A binder for this site on the competence protein ComEA, from Gammaproteobacteria, faces a mixed chemical problem. It must cover exposed leucines while accommodating the charged side chains and loop backbone around them, and any polar group it takes away from water needs a new partner. All structures and binding effects described here are inferred by computation, and none has been observed.

Target sequence: MTQTISWIRTGLLAFALTFVPASLSLAAEGNTATAPVTDKVNINTADAQTMASKLKGIGLKKAEAIVAYRTANGEFKHLEELLLVRGIGQSILEKNQHSISL

Starting binder, a 78-residue minibinder: DSSDEEERERIRLTAIRVVHRAFNRLDDDDDDDDDDDEDNRAIIERKIEKITRLIKEGGDIRELREDIRELRDVLERN

Computed backbone of the complex, before any changes:
């Protein structure tokens, strides 16, 4: 009983990297539109460009004034403190009250 | 005791509104008449900075009331 061990060392194939890009949301394809992101802007952390692009009636210059205010005077604690920023009035505050977070 | 806290908050809100009026005055007085407007603008700007600091730091309420009155008086002069 001579089992010629001719299984040549062809075990080279077993190392296929099993990193599976298929772990990539294949099952969630139907509802990928459920990004649960509120589009609120945190005025204590956002930079001037972000605030200018997302807030109505606030251009880059007013957004820079917001950043300068919080840098010099500390973070906003109340939404009404935006009125302490030059160029931001009640109308702008009301337009953006639902888009601002602290 | 608790009425002091309500009074302080009311004065703080008043201060915010007077500062906002002051900013509107500064933006409307853009005519460059080169009389003594530059001194008035400097006074208004300095008062705004002081009042803002008192609001944020929780400064003496008496001082805040006085500064509000002074700024309001400057705004009413023409």
């Amino acid at each position: 009983m001579t089992q010629t061990i001719s299984w040549i060392r062809t075990g080279l194939l077993a190392f296929a990297l099993t990193f599976v890009p298929a772990s990539l949301s294949l099952a969630a394809e139907g509802n990928t539109a459920t990004a649960p992101v509120t589009d609120k802007v945190n005025i204590n952390t956002a930079d001037a460009q972000t605030m200018a692009s997302k807030l109505k009636g606030i251009g880059l210059k007013k957004a820079e004034a917001i950043v300068a205010y919080r840098t010099a005077n500390g973070e906003f604690k109340h939404l009404e403190e935006l009125l302490l920023v030059r160029g931001i009035g009640q109308s702008i505050l009301e337009k953006n009250q639902h888009s601002i977070s602290l | 005791d608790s009425s002091d806290e309500e009074e302080r908050e009311r004065i703080r809100l008043t201060a915010i509104r007077v500062v906002h009026r002051a900013f509107n005055r500064l933006d409307d007085d853009d005519d460059d008449d080169d009389d003594d407007d530059e001194d008035n603008r400097a006074i208004i700007e300095r008062k705004i900075e002081k009042i803002t600091r008192l609001i944020k730091e929780g400064g003496d309420i008496r001082e805040l009331r006085e500064d509000i009155r002074e700024l309001r008086d400057v705004l009413e002069r023409n």

Each mutant is compared with the parent sequence, the best design up to that point.

## Mutant 1

The binder's Leu26 packs on target Arg86, Asp27 forms a salt bridge with it, and Glu45 grazes it. Binder Ile55 rests on target Leu84. What does L26Y+D27L+E45N+I55L do?

Result: The mutant is predicted to bind more weakly, with no reliable placement on the target. Removing acids near Arg86 may contribute, but the four substitutions cannot be separated.

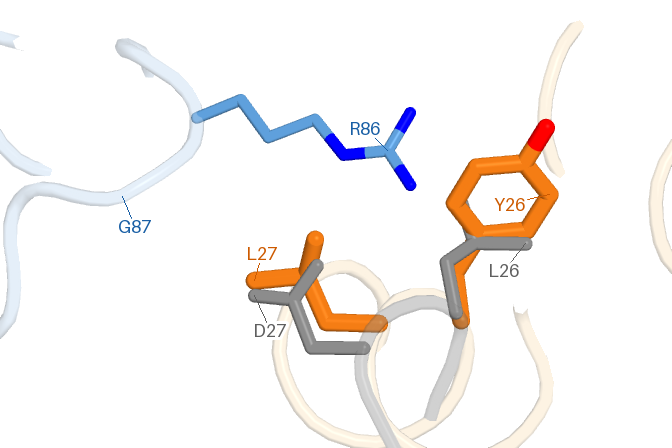
D27L and L26Y near target Arg86 and Gly87, with old side chains in gray, new ones in orange and target residues in blue. Dashes in these pictures mark polar contacts in a single prediction; the description keeps to bonds found in a majority of the models.

## Mutant 2

In the binder's first helix, His20 lies against target Gly89. How does H20N fare?

Result: The predicted effect is positive, and this becomes the parent sequence. Asn20 packs on target Leu83 and hydrogen-bonds to the backbone of Leu83 and Ile88. Its short amide probably suits backbone groups that the histidine ring left unpaired.

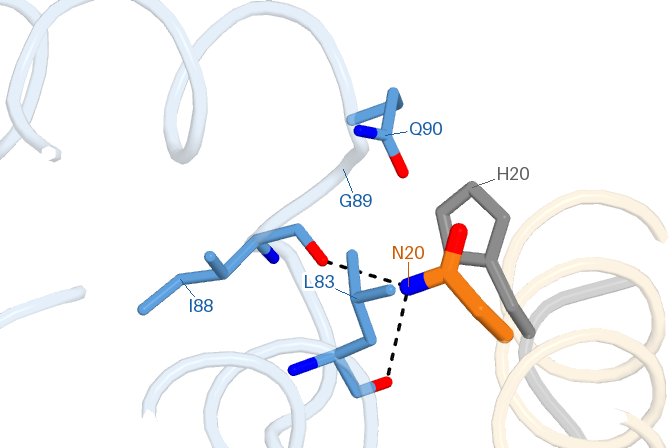
H20N beside target Leu83, Ile88, Gly89 and Gln90.

## Mutant 3

Binder Phe23 covers target Leu84, Val85 and Arg86. Binder Lys56 touches Asn73, hydrogen-bonds to the Glu75 backbone and pairs with Glu81, while Ser3 and Asp30 make no lasting contact. What follows from S3L+F23N+D30A+K56R?

Result: The calculation disfavors it. Arg56 keeps the salt bridge and adds backbone hydrogen bonds to target Asn73 and Gly74. Asn23 bonds to the Leu84 backbone but gives up packing on Leu84 and Val85, a loss that may outweigh the polar gains.

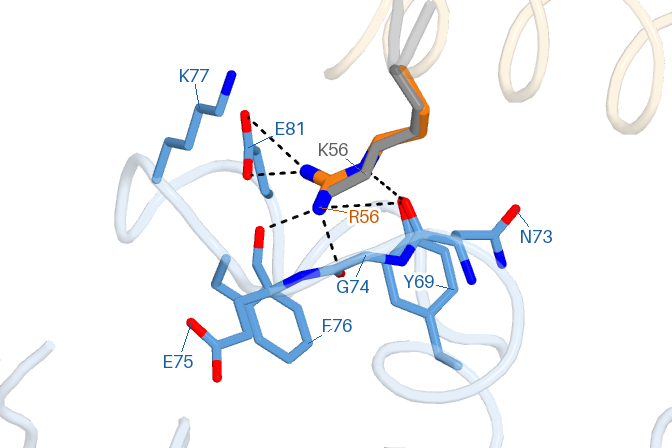
K56R among target Tyr69, Asn73, Gly74, Glu75 and Glu81, with the old binder laid onto the new pose.

## Mutant 4

Binder Val19 and Phe23 both pack on target Leu84. What happens with V19W+F23Q?

Result: Predicted binding is far weaker, and no dependable pose emerges. Tryptophan may crowd a space that fits valine, while glutamine removes the neighboring aromatic surface. Either could be responsible.

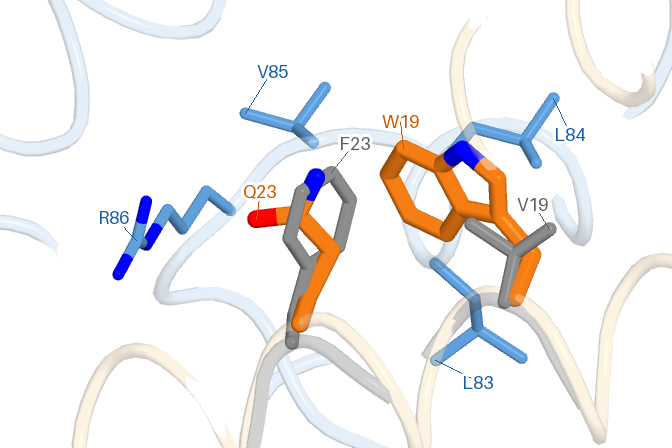
F23Q and V19W near target Leu83, Leu84, Val85 and Arg86, with the mutant laid onto the parent's pose.

## Mutant 5

In the binder's second helix, Thr52 packs on target Tyr69. Does T52I matter?

Result: Predicted binding is about the same, so the parent sequence stays. Ile52 also reaches target Asn73 and Leu84, but the wider contact brings no clear benefit.

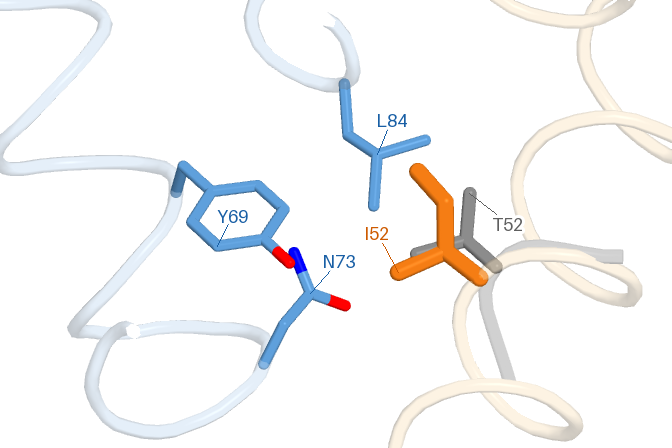
T52I beside target Tyr69, Asn73 and Leu84.

## Mutant 6

Binder Arg12 touches target His78 and, like Lys56, forms a salt bridge with Glu81. Binder Phe23 spans Leu84 to Arg86, and Leu26 rests on Arg86. What is the effect of R12H+F23Q+L26Q+K56T?

Result: It is predicted to be negative. His12 loses steady contact, and Thr56 touches only target Asn73, leaving Glu81 without either partner. Gln23 trades packing on Leu84 and Val85 for a backbone hydrogen bond, and Gln26 hardly reaches Arg86. The losses in charge pairing and packing plausibly add up.

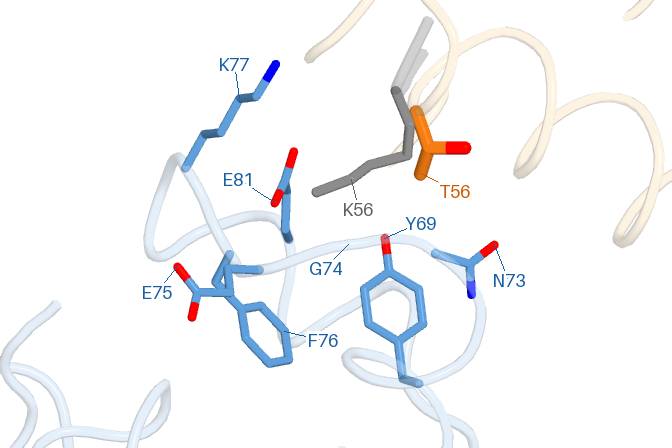
K56T near target Asn73, Glu75 and Glu81.

## Mutant 7

The parent sequence still has Thr52 against target Tyr69. How does T52L compare?

Result: This mutant is expected to bind more weakly. Leu52 packs on target Leu84 instead, the binder shifts, and its Lys56 loses both the Glu75 hydrogen bond and the Glu81 salt bridge. Threonine and isoleucine branch next to the backbone, whereas leucine branches farther out, which may be what displaces the helix.

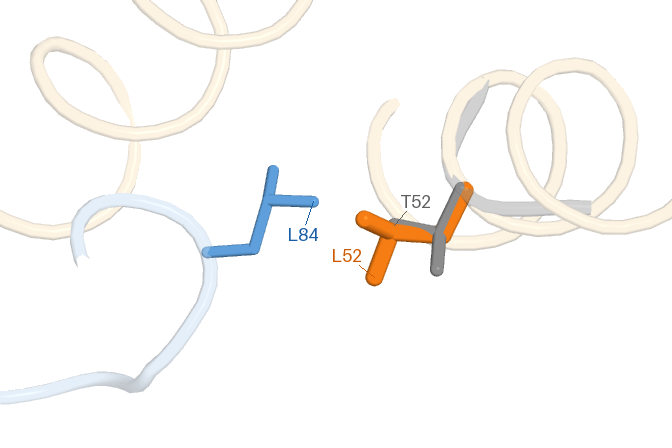
T52L beside target Leu84, with the old binder laid onto the new pose.

## Mutant 8

Neither Asp1, at the binder's tip, nor Val74, in its third helix, touches the target steadily. What comes of D1S+V74F?

Result: The pair is favored by the calculation and carried forward. Neither new residue makes steady contact, so the interface offers no explanation.

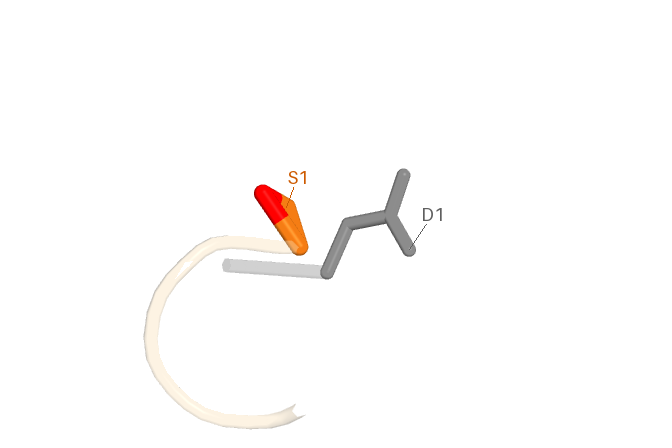
D1S, with the old binder laid onto the new pose and no target residue close enough to draw.

## Mutant 9

Binder Phe23 covers target Leu84 to Arg86, and Asp27 pairs with Arg86. Binder Arg53 and Glu57 have no regular partners on the target. Where does F23Y+D27E+R53A+E57M lead?

Result: Weaker binding is predicted. Tyr23 preserves the ring's contacts, but Glu27 loses the salt bridge despite keeping the charge. Side-chain length may matter here, although the other substitutions could share the blame.

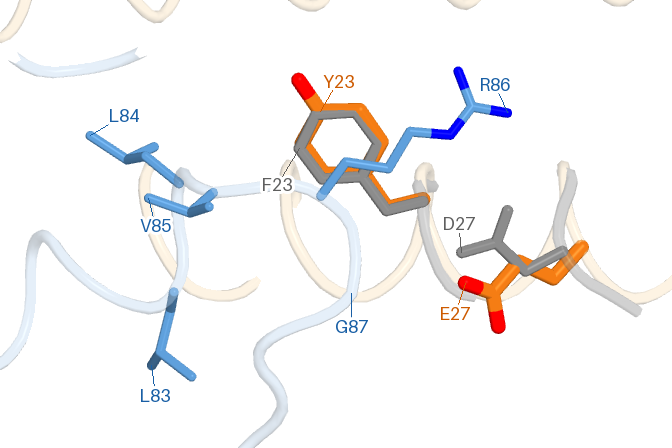
F23Y and D27E near target Leu84, Val85 and Arg86.

## Mutant 10

Ile68, in the binder's third helix, has no steady target contact. What does I68T do?

Result: The mutant is predicted to bind more tightly and becomes the parent sequence. Thr68 also stays clear of the target, so contacts do not account for the gain.

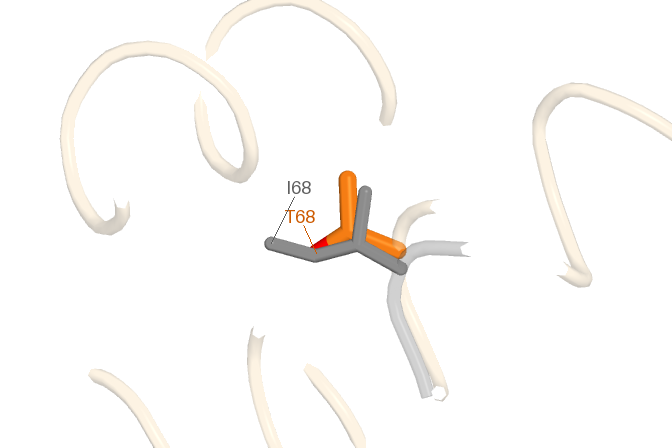
I68T, with no target residue close enough to draw.

## Mutant 11

Binder Thr52 now only brushes target Tyr69, Asn73 and Leu84. How does T52I fare in this background?

Result: The predicted effect is neutral, and threonine stays. Ile52 brushes the same residues, while binder Arg12 loses its salt bridge to Glu81 at no evident net cost.

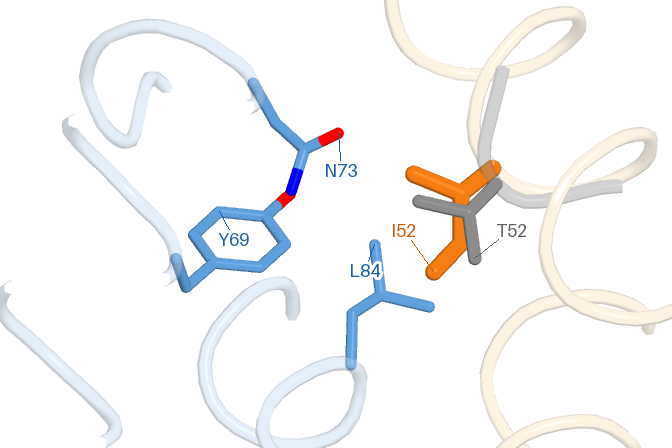
T52I near target Tyr69, Asn73 and Leu84.

## Mutant 12

Binder Glu9 has no lasting target contact, Leu13 packs on Glu80, and Asn20 bonds to the Leu83 and Ile88 backbone. Binder Lys56 engages Tyr69, Asn73, Glu75 and Glu81. What about E9K+L13Y+N20Q+K56R?

Result: The calculation strongly disfavors it. Tyr13 loses contact with target Glu80, yet Gln20 keeps its hydrogen bonds, Arg56 adds some, and binder Arg12 gains a salt bridge to Glu80. These contacts do not explain so large a drop, a reminder that extra polar bonds need not improve a design.

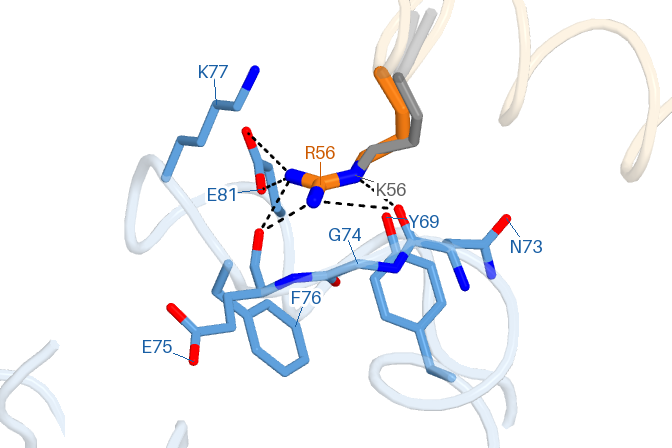
K56R among target Tyr69, Asn73, Gly74, Glu75 and Glu81.

## Mutant 13

Binder Asn20 bonds to the target backbone, Phe23 and Ile55 pack on Leu84, and Lys56 pairs with Glu81. What does N20M+F23D+I55A+K56Y bring?

Result: The predicted effect is strongly negative, and the pose is uncertain. Methionine cannot replace the amide's hydrogen bonds, aspartate and alanine offer Leu84 less cover, and tyrosine lacks lysine's charge. Any of these could contribute.

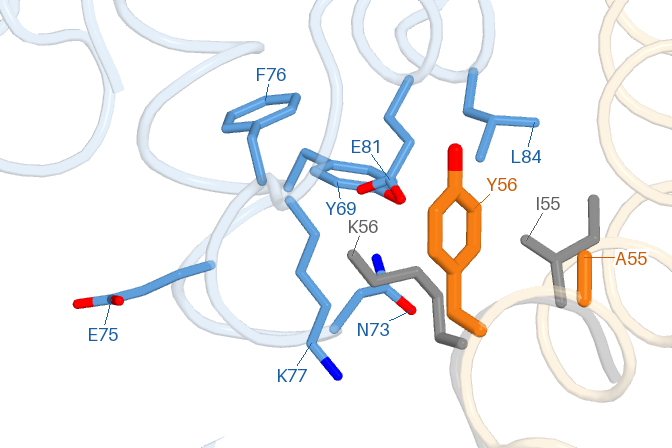
K56Y and I55A near target Glu75, Glu81 and Leu84, with the mutant laid onto the parent's pose.

## Mutant 14

Binder Phe23 lies across target Leu84, Val85 and Arg86. What does F23Y do on its own?

Result: The calculation shows little difference, and phenylalanine is retained. Tyr23 packs on Val85 and Arg86, though no longer on Leu84. The ring appears sufficient, which suggests that the other substitutions drove the loss in mutant 9.

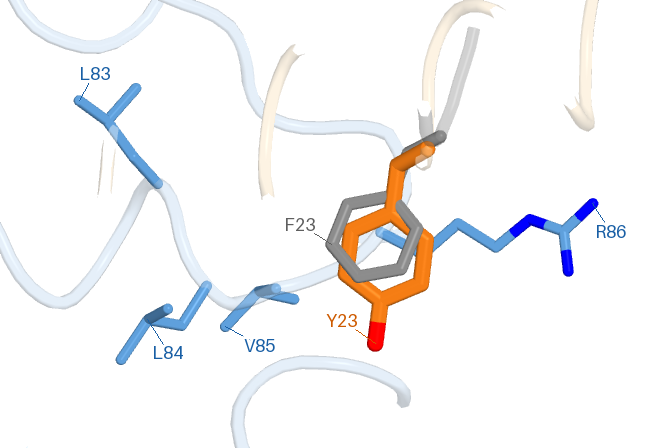
F23Y beside target Leu83, Leu84, Val85 and Arg86.

## Mutant 15

With binder Phe23 still on target Leu84, Val85 and Arg86, how does F23R fare?

Result: It is predicted to bind much more weakly and finds no convincing pose. This lone substitution shows how sensitive the position is. Arginine probably covers the nonpolar patch poorly, and it would bring a positive charge close to Arg86.

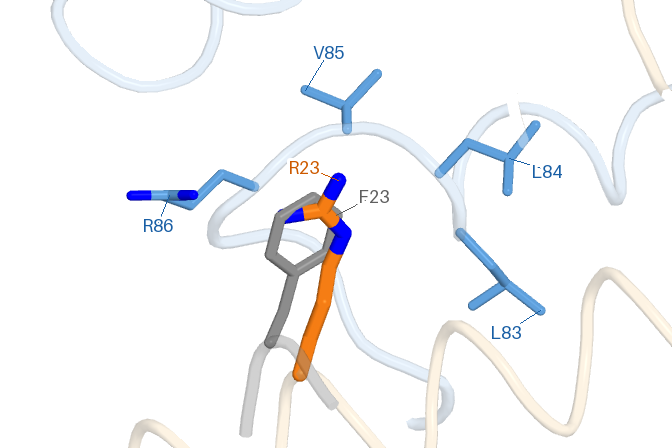
F23R beside target Leu83, Leu84, Val85 and Arg86.

## Mutant 16

Binder Asp4, Arg17 and Glu38 lack steady target contacts, and Thr52 skims Tyr69, Asn73 and Leu84. What is the effect of D4E+R17F+E38R+T52I?

Result: Tighter binding is predicted, and all four are kept. Phe17 packs on target Leu83 and Ile52 on Leu84, while Glu4 and Arg38 make no steady contact. Binder Asp27 adds packing on Arg86, and Arg12 loses its bridge to Glu81. Better coverage of the leucines is a plausible cause, but T52I alone was neutral and R17F was never tried separately.

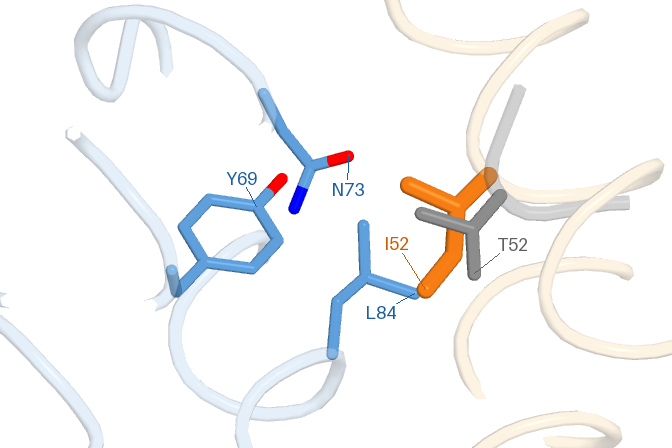
T52I alongside target Tyr69, Asn73 and Leu84.

## What the predictions favor

Mutant 16 is the best design overall. Its modelled interface is confident, and the calculation favors it by a wide margin over the start. It carries D1S+D4E+R17F+H20N+E38R+T52I+I68T+V74F.

Final sequence: SSSEEEERERIRLTAIFVVNRAFNRLDDDDDDDDDDDRDNRAIIERKIEKIIRLIKEGGDIRELREDTRELRDFLERN

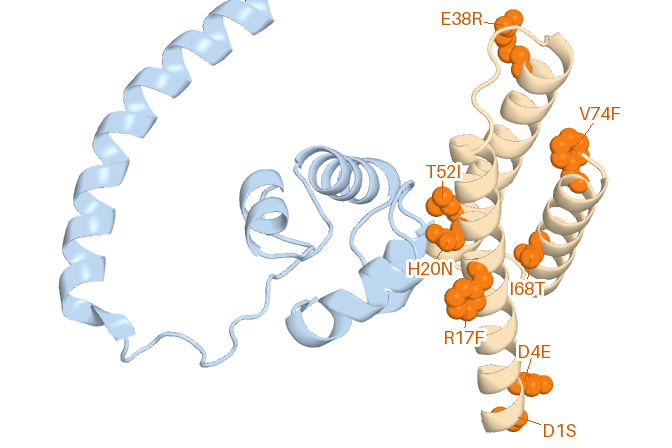
The final complex, with the target in pale blue, the binder in pale orange and side chains that differ from the start as orange spheres.

The predictions favor a nonpolar cover over target Leu83 and Leu84, supplied by binder Ile16, Phe17, Val19, Phe23, Ile52 and Ile55, with Leu13 on neighboring Glu80. Position 23 does best with an aromatic ring, either phenylalanine or tyrosine. Position 52 accepts threonine or isoleucine.

Around that cover, they favor well-placed polar groups. Binder Asn20 bonds to the backbone of target Leu83 and Ile88, and Lys56 engages the Glu75 backbone and the charge of Glu81. Target Arg86 is met by the acids Asp27 and Glu45 and by packing from Leu26.

The clearest things to avoid are arginine at binder position 23 and leucine at 52. Other non-aromatic residues at 23, tryptophan at 19, and replacements for Asp27 or Lys56 appeared only in disfavored combinations, so they call for caution even though their individual effects remain unknown.